# Nanobody variants against a RelE/ParE family toxin

The target is a type II toxin-antitoxin system RelE/ParE family toxin from Pseudomonadota.

Target sequence: MRIERHPLVRRDLRELARHVAEVSGDLRAAERRLDQVDTLLADILSNPSSGTILGAALPGWRVRHGGAGQKITIVFRFTGTGYRLQIALVAFGGQNWLDATAGRSEAFVQG

Starting nanobody, numbered sequentially along the chain: EVQLLESGGGEVQPGGSLRLSCAASGFSISTAAMSWYRQAPGKQREWVSVIFGSGGTRYAESVKGRFTISRDNAKNTLYLQMSSLRAEDTAVYYCAKLSILSDDGGFYWGQGTLVTVKP

Co-folded model of the target and the binder:
């Protein structure tokens, strides 16, 4: 199993951490939220048929929500024989992740 | 730096038991998603079990009811208690920390510990 992430996912995580730290005033809260991202990802890996199918707008892609208050969103898909998990984005709170995913999903299209 | 060191592997008879340990350093396992994987000769590495930051657990169907994942936060150590072992459980067992930021395909891996179930 290999996890592949869109180049902007690192920016997504940095923005999530910055936002949490600013709102809470606590860097440890930001660290806990990043651990919650990893926990949600682990749950996706352990339950690969889970998540909401995004349908014709984004064929093959699924979304899961998680973390405290369900504020973390991961848009993902499994490719090939299920040995690859692709992460298009990570969003936090009320971010408009659907439009952002549409631009990113093309980075993984090869045939 | 994240480091994971597995121990507790060895040879056992069918039906026997072993407890694997994974000493973690460079992070706290208390809120991390921690997993066990295994790789039998000639096969791909397969997921065995996960413990979430919340304390919830999940198991591969092939080990459910026989294996128990746990952690000791004070020792920063992950465990896999294996019982009712079978020949098909023979593999190198790997401790893994799931991290979306890892450049090694989303994981930090230990070096592995060999479990051999003798026929």
């Amino acid at each position: 199993m290999r996890i592949e992430r869109h180049p902007l996912v690192r920016r997504d995580l940095r923005e999530l951490a910055r936002h949490v730290a600013e709102v809470s005033g606590d860097l440890r809260a930001a660290e806990r939220r990043l651990d919650q991202v990893d926990t949600l990802l682990a749950d996706i890996l352990s339950n690969p048929s889970s998540g909401t199918i995004l349908g014709a707008a984004l064929p093959g892609w699924r979304v899961r929500h998680g973390g405290a208050g369900q504020k973390i969103t991961i848009v993902f898909r499994f490719t090939g024989t299920g040995y690859r998990l692709q992460i298009a984005l990570v969003a936090f709170g009320g971010q408009n992740w659907l439009d952002a995913t549409a631009g990113r999903s093309e980075a993984f299209v090869q045939g | 730096e994240v480091q994971l060191l597995e121990s507790g592997g060895g040879e056992v008879q069918p039906g026997g038991s072993l407890r694997l340990s994974c000493a973690a350093s460079g992070f706290s396992i208390s809120t991390a998603a921690m997993s066990w994987y295994r790789q039998a000769p000639g096969k791909q590495r397969e997921w065995v079990s996960v413990i979430f930051g919340s304390g919830g657990t999940r198991y591969a169907e092939s080990v459910k009811g026989r294996f128990t994942i746990s952690r000791d936060n004070a020792k920063n150590t992950l465990y896999l208690q294996m019982s009712s072992l079978r020949a098909e459980d023979t593999a190198v067992y790997y401790c893994a920390k799931l991290s979306i930021l890892s450049d090694d395909g989303g994981f930090y891996w230990g070096q592995g510990t060999l479990v051999t179930v003798k026929p």

All structures and outcomes here are computed predictions, with no binding measured.

## L101M

Can L101M be expected to help the binder engage the target?

Result: No, it is predicted to be inconsequential. Methionine keeps this CDR3 leucine's packing against target R10 and L13, though a backbone hydrogen bond to R10 disappears. Either hydrophobic side chain seems to suit this surface, and the starting design remains the reference.

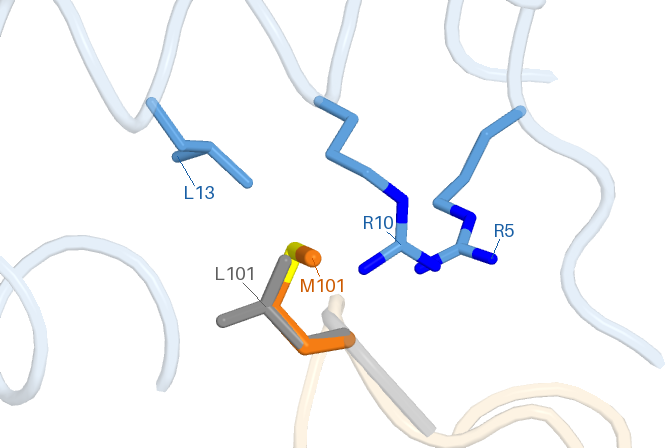
L101M beside target R5, R10 and L13, with the old side chain gray, the new one orange and target residues blue. Dashes in these pictures mark polar contacts in a single prediction; the text follows the consensus of the predictions, so the two can differ.

## F107Y

Is F107Y likely to strengthen binding?

Result: No, it is probably neutral. In CDR3, phenylalanine rests on target I3 and L45, whereas tyrosine only grazes them and M1. Binder K97 gains a salt bridge to target D38, but binder Q44 and W47 lose their packing on target Y83 and S46. These changes may cancel, and F107 stays.

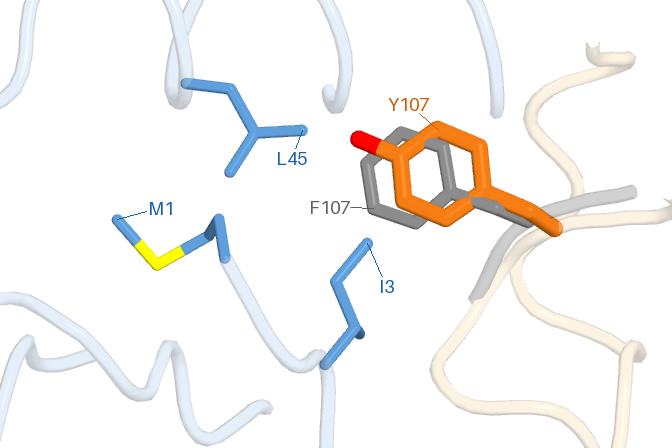
F107Y with target M1, I3 and L45.

## I100T

Does I100T favor or disfavor predicted binding?

Result: It strongly disfavors predicted binding. I100 in CDR3 nestles against target V9, L13, V37 and L41, while its backbone hydrogen-bonds to target R5 and D38. The threonine variant cannot be placed reliably and is dropped. A smaller side chain bearing a hydroxyl probably suits this hydrophobic patch poorly.

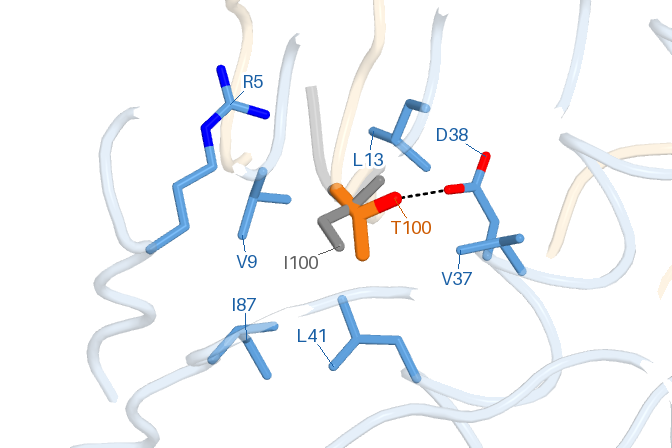
I100T among target V9, L13, V37 and L41.

## S99M

Which is predicted to bind more tightly, the S99M variant or the reference?

Result: The S99M variant, which becomes the reference. Both residues at this CDR3 position merely brush target D38, so the local contact does not explain the gain. Binder L98, I100 and F107 add packing on target I3, R5 and M1, respectively. Meanwhile, binder T31 loses its hydrogen bond to target D35, I100 its packing on target V9, and D103 its salt bridge to target R5.

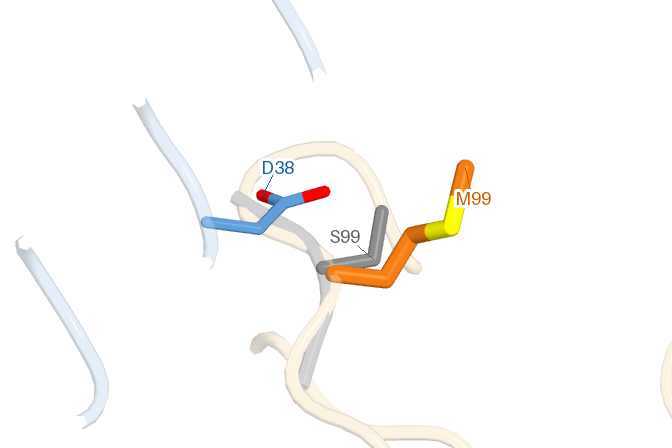
S99M beside target D38.

## F52S

What is the predicted binding verdict on F52S?

Result: Unfavorable, with much weaker binding expected. The CDR2 phenylalanine lies against target A42 and D43, and with serine no dependable binding arrangement emerges. Serine is probably too small to replace the ring's broad contact with the helix. F52 stays.

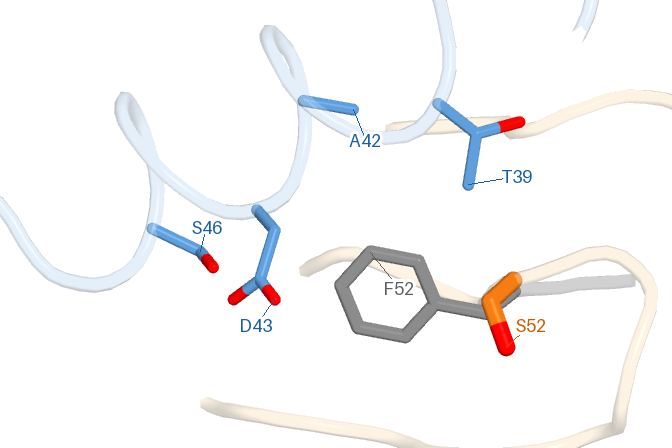
F52S laid onto the earlier design's pose, with target T39, A42, D43 and S46.

## I100V

Can I100V be regarded as beneficial for modelled binding?

Result: No, it makes little difference. Valine keeps the backbone hydrogen bonds to target R5 and D38 and the packing on L13 and L41, but no longer packs against R5 or V37. Binder L101 gains a backbone hydrogen bond, and D103 a salt bridge, to target R10. A smaller branched hydrophobic residue appears adequate, though I100 is retained.

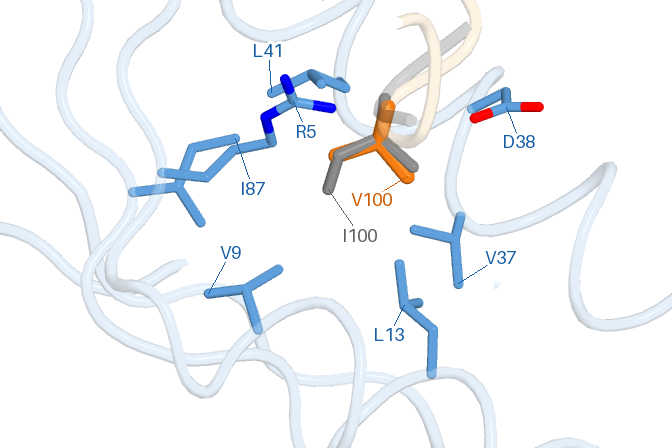
I100V with target R5, L13, V37, D38 and L41.

## R58H

Is R58H likely to strengthen binding?

Result: No, it is predicted to weaken it greatly. R58 in CDR2 forms a salt bridge with target D43, hydrogen-bonds to that residue's backbone and to S46, and leans on S46 and N47. The histidine variant has no trustworthy placement and is set aside. Shorter and mostly uncharged, histidine probably cannot maintain this network.

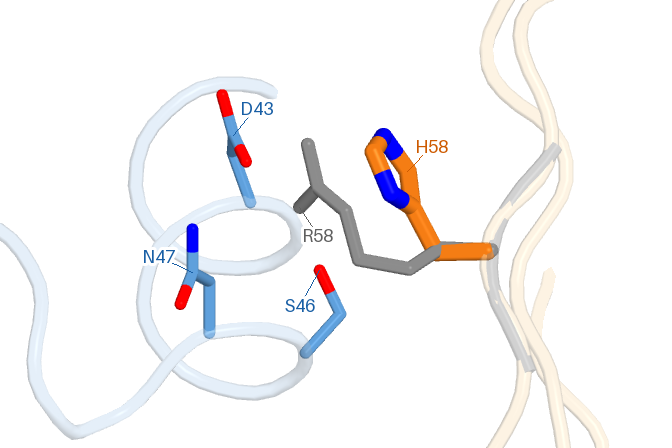
R58H laid onto the earlier design's pose, with target D43, S46 and N47.

## G53P

Does G53P favor or disfavor binding in the prediction?

Result: It favors predicted binding and joins S99M in the reference. The CDR2 glycine has no persistent target contact, and proline only skims target T39. Contacts explain little here, but proline restricts the backbone and may steady the loop beside binder F52.

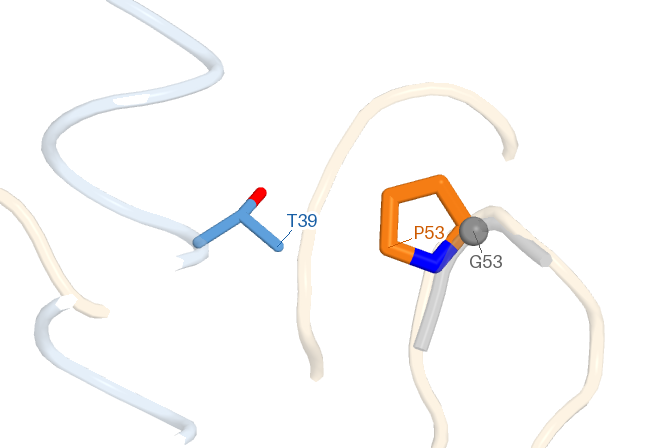
G53P beside target T39.

## G56N

Between the G56N variant and the reference, which is expected to bind more tightly?

Result: Neither, as they look equivalent. This CDR2 position makes no lasting target contact with either residue, so the added amide apparently finds no partner. G56 stays.

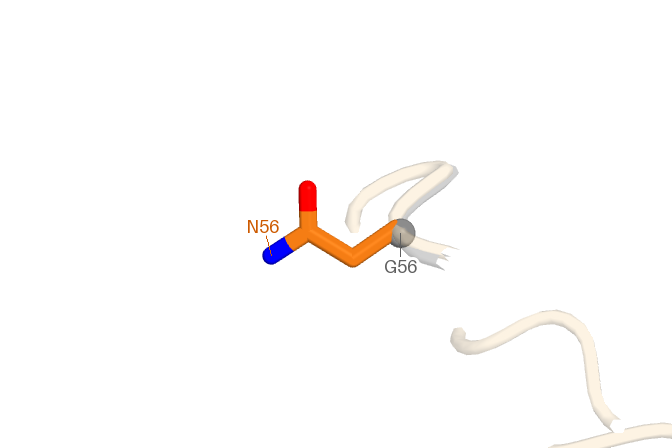
G56N, with no target residue close enough to be drawn.

## G105E

What is the computed binding verdict on G105E?

Result: Indifferent, with no real change. Glycine in CDR3 makes a backbone-to-backbone hydrogen bond with target strand residue I3. Glutamate trades this for packing and a salt bridge with target R2, while binder D103 gains a salt bridge to target R10. The new charge pairs may simply offset the lost bond, and G105 stays.

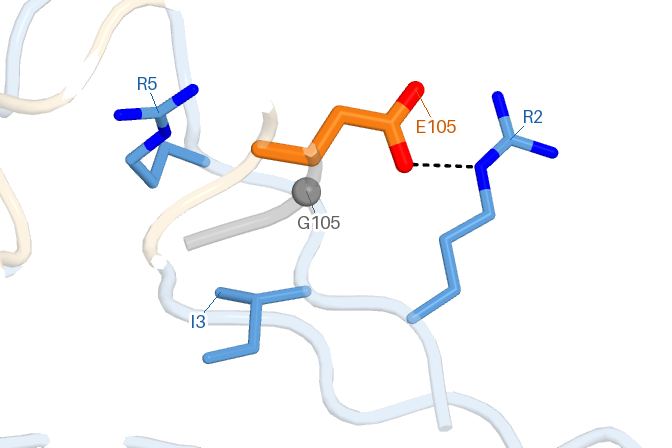
G105E with target R2, I3 and R5.

## I100Y

Can I100Y be expected to benefit target engagement?

Result: No, it is predicted to be highly detrimental. Isoleucine's packing on target L13, V37 and L41 and both of its backbone hydrogen bonds disappear. Tyrosine instead meets target L34 and hydrogen-bonds to D35. Binder L101, G105 and F107 also lose contacts with target R10, I3 and M1, respectively. The ring seems too bulky for the site and probably displaces CDR3, so I100 stays.

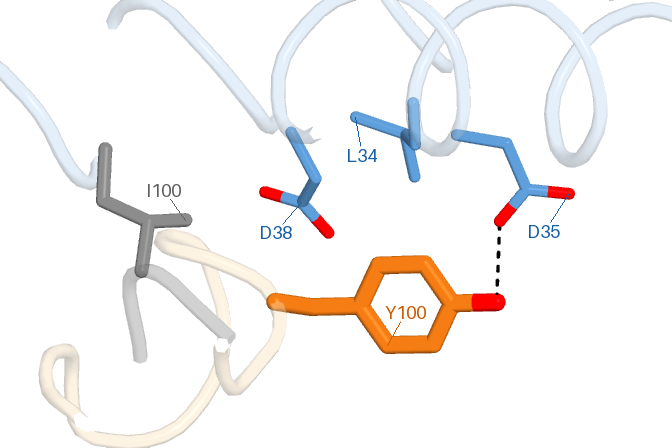
I100Y with target L34, D35 and D38, the old binder laid onto the new pose.

## R58T

Is R58T likely to tighten binding?

Result: No, much weaker binding is predicted. Arginine bonds to target D43 and S46, whereas the threonine variant's position on the target is uncertain. Threonine can form hydrogen bonds, but presumably lacks the reach and positive charge needed here. R58 stays.

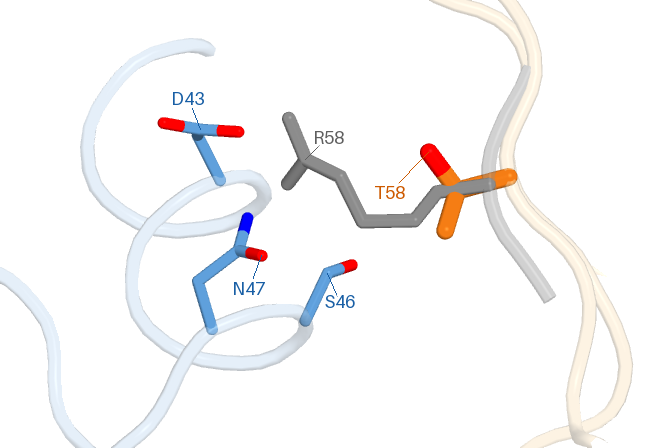
R58T with target D43, S46 and N47.

## I100V in the G53P background

With P53 now present, does I100V favor or disfavor predicted binding?

Result: It does neither. Valine preserves the backbone bonds to target R5 and D38 and the packing on L41, while giving up L13 and V37. The site again seems to tolerate one less carbon, and the reference keeps isoleucine.

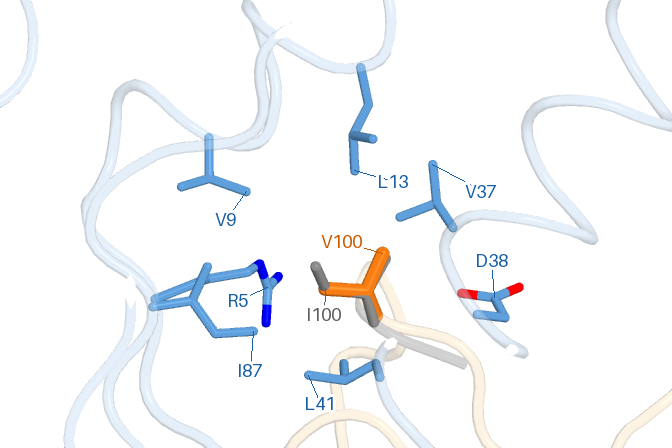
I100V among target R5, L13, V37, D38 and L41.

## L98V

Which has the tighter modelled binding, the L98V variant or the reference?

Result: The L98V variant, which becomes the reference. Leucine in CDR3 contacts target I3, L41, A42 and L45, while valine contacts D38, L41 and A42. Binder A33 gains packing on target T39 and binder K97 a salt bridge to target D38, although binder R58 loses its hydrogen bond to the backbone of target D43. The shorter side chain may let the binder settle closer to this stretch of helix.

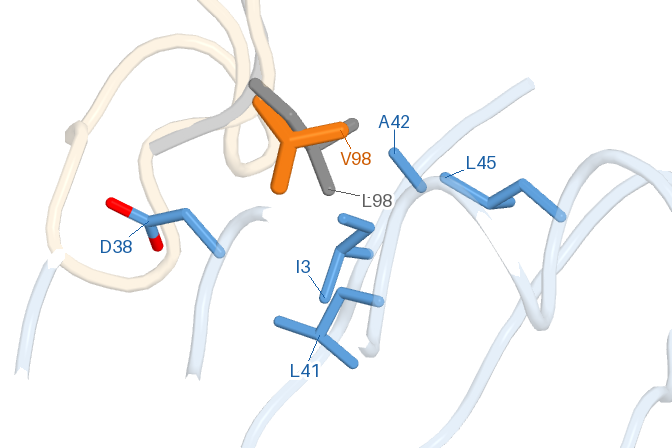
L98V with target I3, D38, L41, A42 and L45.

## M99S

What is the predicted binding verdict on M99S?

Result: Indifferent, so M99 stays. Restored serine, like methionine, only brushes target D38. Binder V98 shifts its packing from target D38 to L45, binder I100 adds target R5 and V9, and binder L101 loses target R5. Methionine's earlier advantage may depend on the surrounding sequence, which now includes P53 and V98.

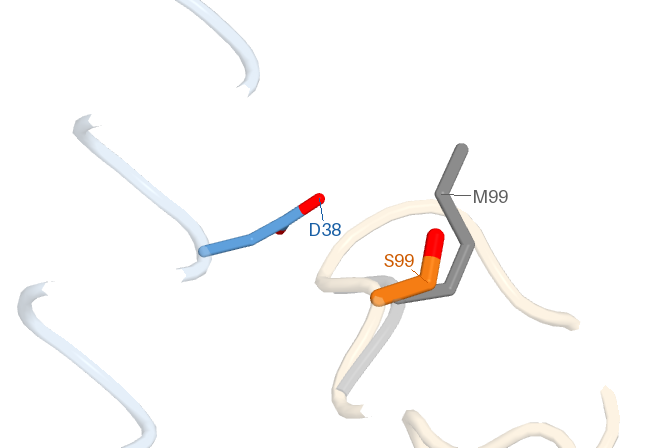
M99S beside target D38.

## R58Y

Can R58Y be regarded as beneficial for predicted binding?

Result: No, it is severely detrimental. Arginine supplies a salt bridge to target D43 and a hydrogen bond to S46, and the tyrosine variant yields no convincing complex. As with histidine and threonine, the likely problem is the loss of a long, positively charged side chain. R58 stays.

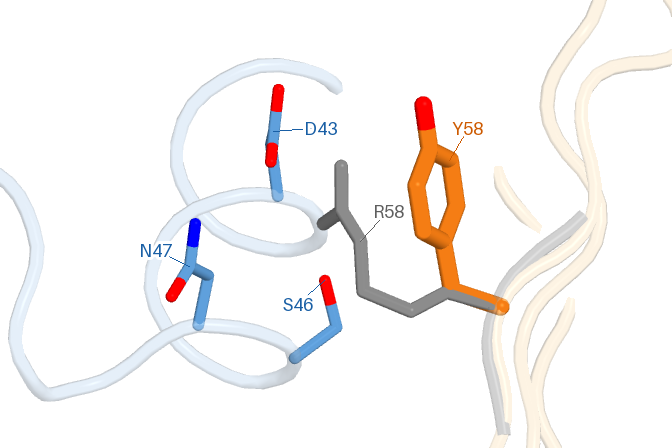
R58Y laid onto the earlier design's pose, with target D43, S46 and N47.

## A33N

Is A33N likely to strengthen binding?

Result: No, it is expected to weaken it. Alanine in CDR1 sits against target T39, and asparagine adds a hydrogen bond there and packing on A42. Binder V98, S102 and D103 gain contacts with target L45, R5 and R10, respectively. However, target D38 loses its salt bridge with binder K97 and its packing with V98, and binder L101 comes off target R5. The larger residue may disturb the fit along the helix, so A33 stays.

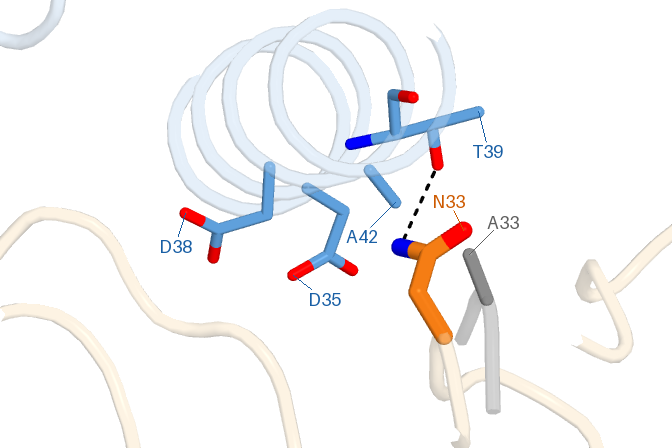
A33N with target D35, D38, T39 and A42.

## P53D

Does P53D favor or disfavor modelled binding?

Result: It does neither, and P53 stays. Aspartate, like proline, scarcely reaches target T39. The earlier gain may therefore come from replacing flexible glycine rather than from anything unique to proline.

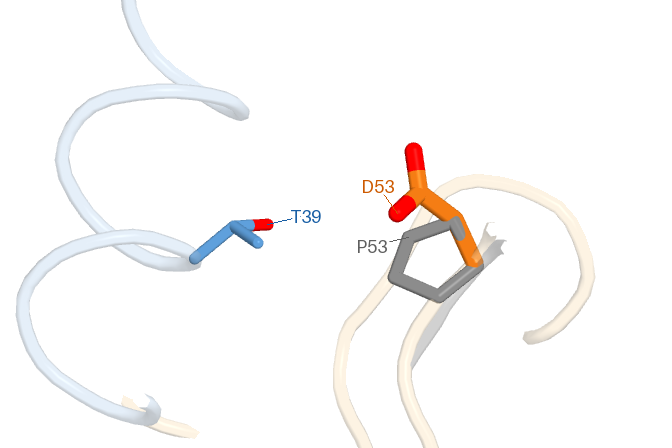
P53D beside target T39.

## G53P + L98V + S99M

The best design carries these three swaps. It ranks far above the start in predicted binding, and its interface is modelled with confidence.

Final sequence: EVQLLESGGGEVQPGGSLRLSCAASGFSISTAAMSWYRQAPGKQREWVSVIFPSGGTRYAESVKGRFTISRDNAKNTLYLQMSSLRAEDTAVYYCAKVMILSDDGGFYWGQGTLVTVKP

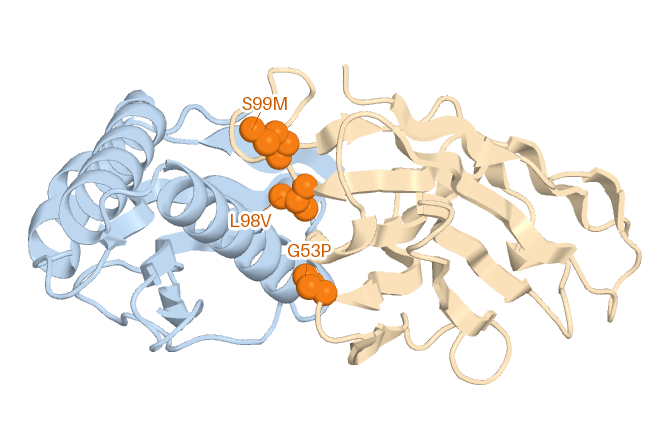
The final complex, with the target pale blue, the binder pale orange and side chains that differ from the start as orange spheres.

## What this target wants from a binder

The predictions favor a hydrophobic CDR3 against the target's helices. Binder position 100 suits isoleucine or valine near target L13, V37 and L41, with its backbone bonded to R5 and D38. Valine is preferred to leucine at binder position 98, while 101 accepts leucine or methionine and 107 accepts phenylalanine or tyrosine.

In CDR2, the predictions favor the ring of F52 over target A42 and D43, and the long, charged R58 beside target D43 and S46. Proline or aspartate suits binder position 53. Methionine at 99 helps in one background only, and the swaps tried at 56 and 105 change little.

The binder swaps to avoid, by these predictions, are polar or bulky residues at 100, serine at 52 and loss of arginine at 58. Small alanine is also preferred at 33, where asparagine fares worse despite its extra hydrogen bond.